The target was inner membrane lipoprotein YiaD from Capnocytophaga ochracea.

Target sequence, possibly a single domain: MDRTYFKTGSDELTEGSEQQLKNIVAILKAYPKAAIRLGGYTDNTGSVEGNKKLSERRANSVLNKLVALGANKAQLSAQGYGAEHPLCPANDTPECKAKNRRIDIRLTAK

Starting nanobody, numbered sequentially along the chain: QVQLVESGGGLVQPGRSLRLSCAASGYIIDIHLMAWYRQAPGKQRELVASILIDGTTRYADSVKGRFTISRDNGKNTVYLQMNSLKPEDTAVYYCNVNLGEYWGQGTQVTVSS

Predicted complex (target, then binder):
Amino acid sequence: MDRTYFKTGSDELTEGSEQQLKNIVAILKAYPKAAIRLGGYTDNTGSVEGNKKLSERRANSVLNKLVALGANKAQLSAQGYGAEHPLCPANDTPECKAKNRRIDIRLTAK
Amino acid sequence: QVQLVESGGGLVQPGRSLRLSCAASGYIIDIHLMAWYRQAPGKQRELVASILIDGTTRYADSVKGRFTISRDNGKNTVYLQMNSLKPEDTAVYYCNVNLGEYWGQGTQVTVSS
Repeated sequence: MDRTYFKTGSDELTEGSEQQLKNIVAILKAYPKAAIRLGGYTDNTGSVEGNKKLSERRANSVLNKLVALGANKAQLSAQGYGAEHPLCPANDTPECKAKNRRIDIRLTAK
Repeated sequence: QVQLVESGGGLVQPGRSLRLSCAASGYIIDIHLMAWYRQAPGKQRELVASILIDGTTRYADSVKGRFTISRDNGKNTVYLQMNSLKPEDTAVYYCNVNLGEYWGQGTQVTVSS
């Protein structure tokens, strides 16, 4: 079974984030052929290159935390998308910008 | 932005059955993965069962053959049929969708003679 699954928005690893990471590890162990791609995103402030680097560092930070919790690194990848694909395209209010600053989780099953 | 409400728990004797339900509401675009976790006092939360949108299921070894996960046609509700309950099944049961960060209050299952 080879498919790309859902995205879920997460603006940062704060409230309940360790438990979310443990849940992800448990799912990866339950589906050993599955993979998770972590996609980092920013709001529209800053340069294109800077935002891509920042978002990739944040996504990799999450990847490293998953490995520390027992995830198989072979099932994980991280990519920064900077300000691409905003959930709130206006990028105008603090709330809108906060929705765009996120780590997306894509589960793929093979 | 997602609300999860678990129900169906209770106090039962070993060998009996319970059926848990979880309703997901709020800002939900697509639910591709639903899962049940449980947490006993002093223990880490553990994955019990999961179901993908295509019907693929996985179970923890400790519940295989006794528990069955299913989801409603509406795809925003997940169920856990728990048969042949044992004292070690005692825990608060939580549902989760799409590996998200949101959790409900959970529903207590207590198996005791």

All structures and binding effects here were predicted by computation, not measured.

## Mutant 1: S50D and G100S

For S50D with G100S, predicted affinity fell sharply. In CDR2, S50 had hydrogen-bonded to target Y31 and rested against it, while G100 in CDR3 only grazed the target. The mutant could not be placed reliably. A charge beside the tyrosine ring may have been costly, but the two changes were not separated.

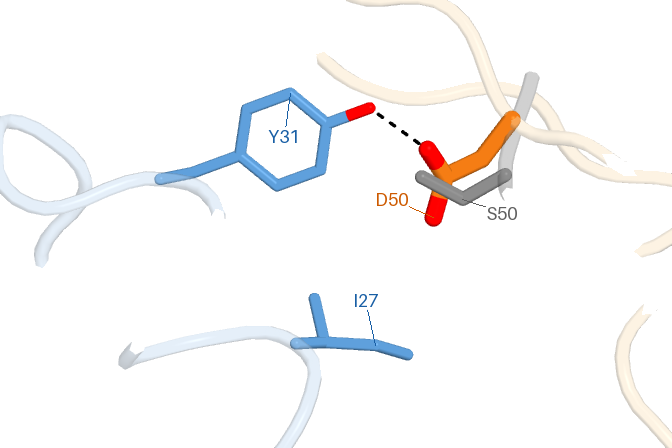
S50D near target I27 and Y31, with the old side chain gray, the new one orange and target residues blue. The close-ups each come from a single predicted structure, whose polar contacts are dashed; the text goes by what most predictions agree on, which may be fewer bonds.

## Mutant 2: D54Y and T56Y

Our model suggested that D54Y with T56Y severely hindered recognition of the target. These CDR2 residues lay at the edge of the interface, D54 against target M1 and T56 just reaching target Y31. No dependable complex emerged, so crowding by the large rings was only a possible explanation.

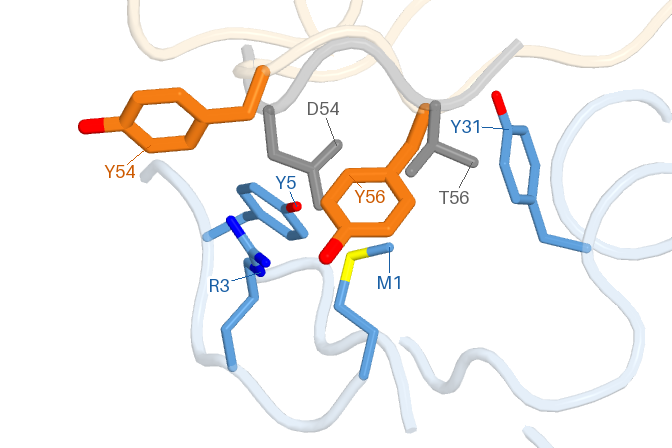
D54Y and T56Y laid onto the earlier pose, near target M1, R3, Y5 and Y31.

## Mutant 3: L52K

The interaction made by the L52K mutant was predicted to be far weaker than that of the starting design, still the best design so far. L52 in CDR2 had lain against target Y31, and with lysine the binding position became uncertain. The ring probably preferred leucine's branched, nonpolar surface to a flexible, charged chain.

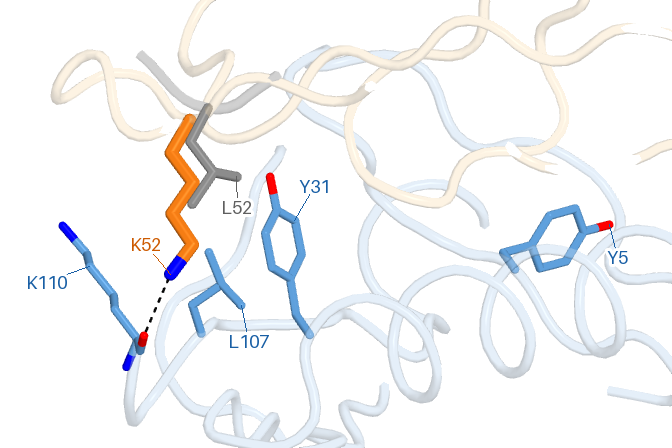
L52K near target Y5, Y31, L107 and K110.

## Mutant 4: R58M and E101L

With R58M and E101L, predicted affinity went down. R58 in CDR2 had contacted target A30 and Y31 and hydrogen-bonded to the A30 backbone, a bond that methionine's side chain cannot donate. E101 in CDR3 had only brushed target S10 and Q20. The mutant's placement was unreliable, and neither change could be singled out.

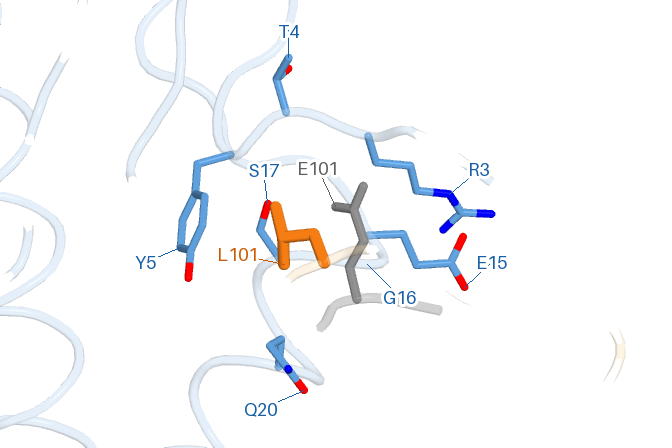
E101L near target R3, Y5, S17 and Q20.

## Mutant 5: H32D

Our model suggested that H32D enhanced recognition, and it was carried forward. In CDR1, H32 had rested on target Y5 and F6, whereas D32 formed a salt bridge with target K110. The binder shifted: its L33 and N98 left target F6, its R45 left target Q19, and its G100 backbone and W103 gained hydrogen bonds to target Q20. The charge pair and new bonds apparently outweighed the lost packing.

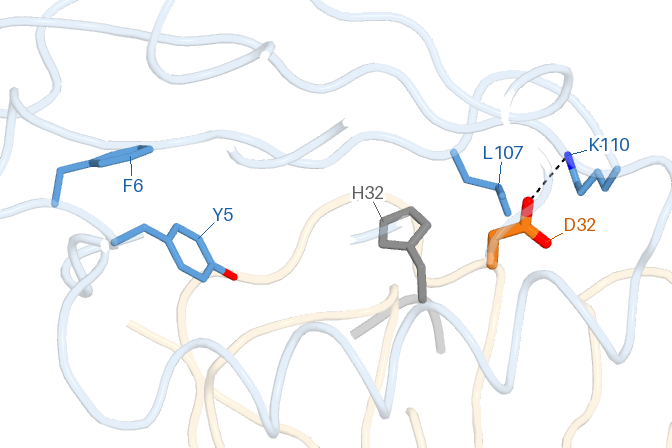
H32D near target Y5, F6, L107 and K110.

## Mutant 6: E101G and Y102W

The mutant with E101G and Y102W was predicted to lose strength against the best design so far, the H32D design. There, E101 lay against target M1 and R3; glycine gave this up and only skimmed target Q20. Neither aromatic residue at binder position 102 made lasting contact, so losing the glutamate side chain was a plausible, though unproven, cause.

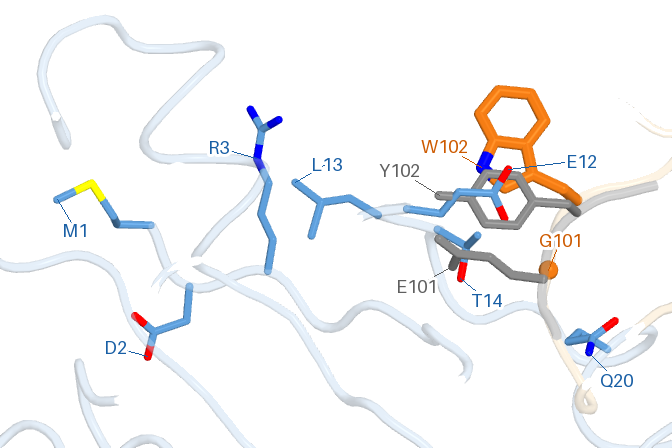
E101G and Y102W near target M1, D2, R3 and Q20.

## Mutant 7: L52Y and G100K

For L52Y with G100K, predicted affinity dropped steeply. L52 had contacted target Y31 and K110, and the G100 backbone had hydrogen-bonded to target Q20. No trustworthy complex was obtained. Tyrosine may have fitted poorly in leucine's place, or lysine may have disturbed a loop shape that glycine allowed.

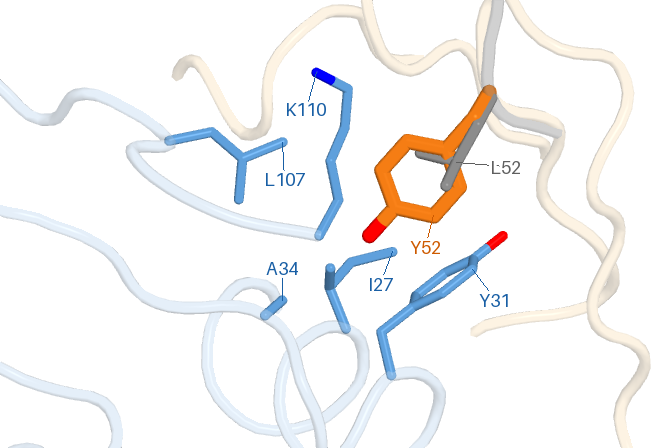
L52Y laid onto the earlier pose, near target I27, Y31, L107 and K110.

## Mutant 8: T57V and Y102L

Our model suggested that T57V with Y102L hindered recognition. Binder position 57, in CDR2, grazed target Y31 before and after, and position 102 still had no stable contact. Binder E101 even gained contact with target Q20, so the contacts did not explain the decline.

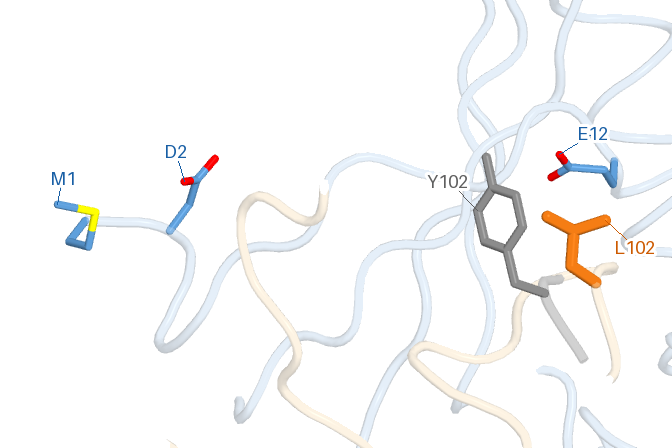
Y102L near target M1, D2 and E12.

## Mutant 9: T56S

The interaction made by the T56S mutant was predicted to be weaker than that of the best design so far. Serine, a methyl group smaller, brushed target Y31 as threonine had. Elsewhere, binder R58 lost its packing against target A30, and binder E101 gained a salt bridge with target R3 but approached the like charge of target D2. Any cost seemed indirect.

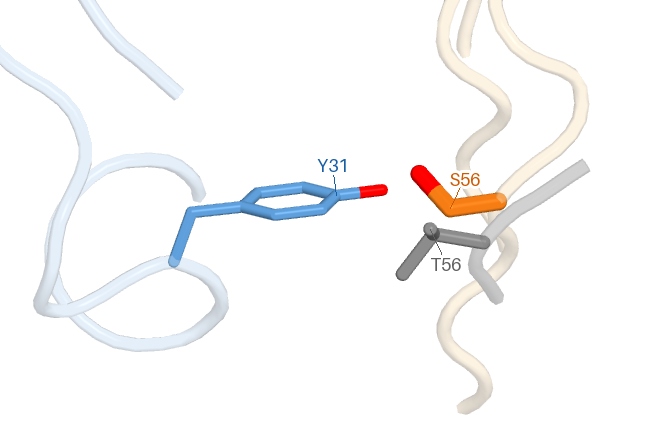
T56S beside target Y31.

## Mutant 10: T57F and R58Y

With T57F and R58Y, predicted affinity went up, and both joined H32D in the best design so far. F57 remained marginal to target Y31. Y58 gave up arginine's hydrogen bond to the target A30 backbone, but lay against target A26 and A30 and made a backbone hydrogen bond with target Y31. A flat ring plausibly suited these small helical alanines, although R58Y was never tested alone.

The binder also moved. In its framework, Q44 reached target G16 and Q19, and R45 replaced Y37 in hydrogen bonding to target N23. Binder L47 left target A26, and binder L52 left target K110.

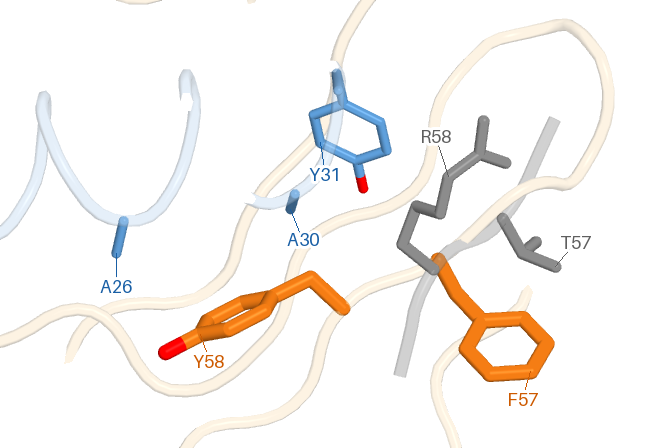
T57F and R58Y near target A26, A30 and Y31.

## Mutant 11: S50K and Y58W

Our model suggested that S50K with Y58W greatly hindered recognition. S50 had been hydrogen-bonded to target Y31, with Y58 covering target A26 and A30 nearby. The mutant had no reliable placement. Both new side chains were larger and may have overfilled this patch.

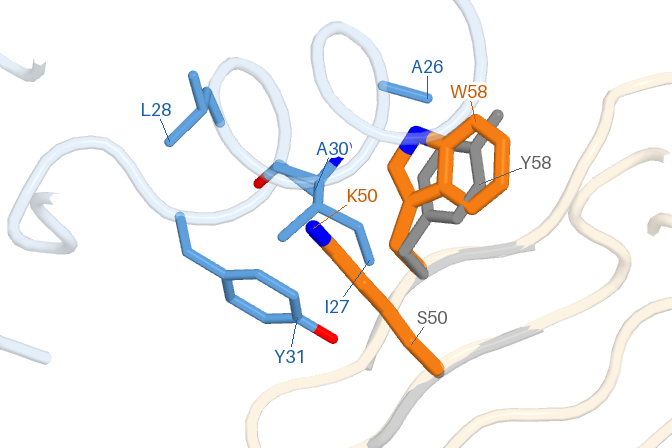
S50K and Y58W laid onto the earlier pose, near target A26, I27, A30 and Y31.

## Mutant 12: S50E and T56E

The mutant with S50E and T56E was predicted to lose much strength against the best design so far. The changes put acids where S50 had bonded to target Y31 and T56 had skimmed it, and the complex became uncertain. Charges of either sign at binder position 50 had now accompanied large losses, suggesting a preference for a small neutral residue, though each came with another change.

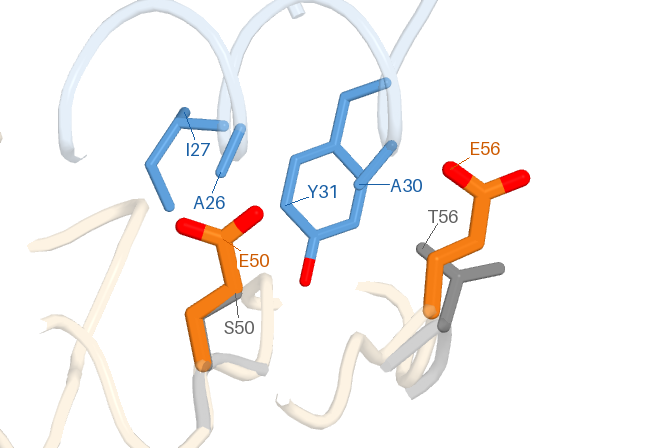
S50E and T56E laid onto the earlier pose, near target A26, I27, A30 and Y31.

## Mutant 13: E101Y

For E101Y, predicted affinity went down. Glutamate had formed a salt bridge with target R3, whereas tyrosine lay against target Y5. The binder shifted, reversing the Q44 and R45 gains of mutant 10 and restoring the earlier contacts of its Y37, L47 and L52. Ring packing apparently did not make up for the lost charge pair and framework contacts.

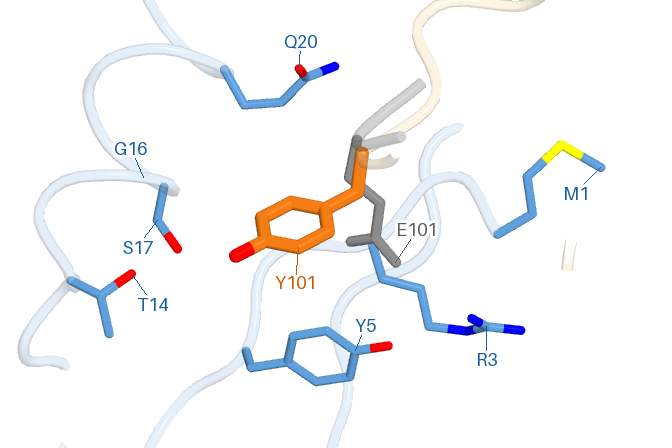
E101Y near target R3, Y5 and Q20, with the old binder laid onto the new pose.

## Mutant 14: T56S and E101R

Our model suggested that T56S with E101R enhanced recognition, and both were carried forward. S56 still only grazed target Y31. In place of glutamate's salt bridge with target R3, R101 formed one with target D104 and lay against target L87, while binder E46 lost contact with target Q19. Arginine's long chain can supply both packing and a distant charge. Since T56S alone had lowered predicted affinity, E101R was the likelier contributor, although that comparison used an earlier design.

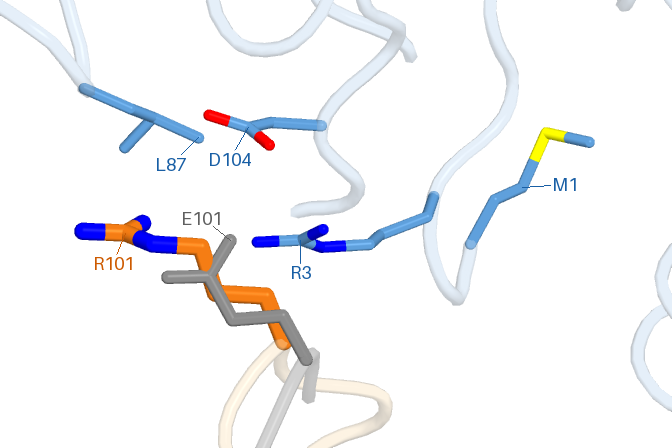
E101R near target M1, R3, L87 and D104.

## Mutant 15: D32R and L33F

The interaction made by the mutant with D32R and L33F was predicted to be far weaker than that of the best design so far. In CDR1, D32 had paired with target K110, and L33 had rested on target I27 and Y31. The mutant could not be positioned with confidence. Arginine may have repelled the lysine, or phenylalanine may have crowded the nonpolar patch.

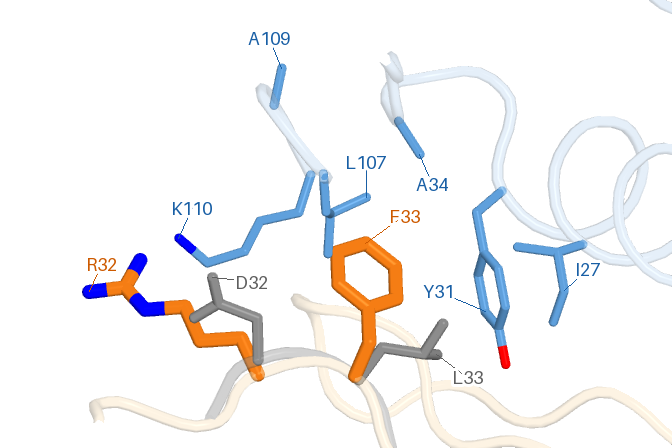
D32R and L33F laid onto the earlier pose, near target I27, Y31 and K110.

## Mutant 16: L52A and L99F

With L52A and L99F, predicted affinity fell sharply. L52 had covered target Y31, and L99 in CDR3 had nestled against target I27 and I105. No dependable complex emerged. Alanine offered less nonpolar surface and phenylalanine needed more room, so either could have spoiled the fit.

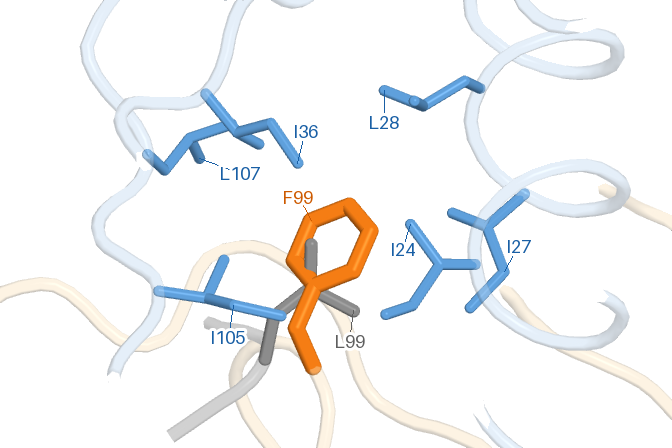
L99F near target I24, I27, I36 and I105.

## The final design and the target's preferences

The best design overall was mutant 14, carrying H32D, T56S, T57F, R58Y and E101R. It was predicted to bind far better than the starting nanobody, with a confidently modelled interface.

Final sequence: QVQLVESGGGLVQPGRSLRLSCAASGYIIDIDLMAWYRQAPGKQRELVASILIDGSFYYADSVKGRFTISRDNGKNTVYLQMNSLKPEDTAVYYCNVNLGRYWGQGTQVTVSS

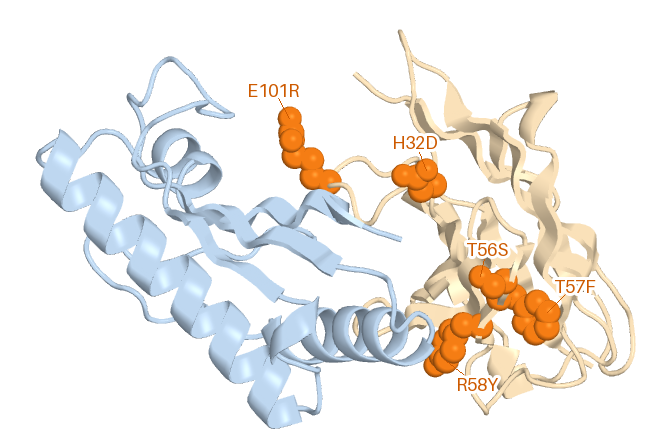
The final complex, with the target pale blue, the binder pale orange and side chains that differ from the start as orange spheres.

The predictions favored a close, uncharged fit around target A26, I27, A30 and Y31. On the binder, this meant leucines at 33, 52 and 99, a small hydrogen-bonding serine at 50 and tyrosine at 58. They also favored complementary charges around that core: aspartate at binder position 32 for target K110, and arginine at 101 for target D104. The framework contributed too, with Y37, R45 and L47 meeting target N23, Q44 meeting target G16 and Q19, and R45 and W103 bonding to target D2.

The predictions argued against lysine at binder position 52 and tyrosine at 101. Less certainly, because those changes came in pairs, they disfavored charge at 50, a positive residue at 32, tryptophan at 58, resizing the core leucines, and leucine or glycine at 101. Binder positions 56, 57 and 102 made little direct contact and offered no clear rule.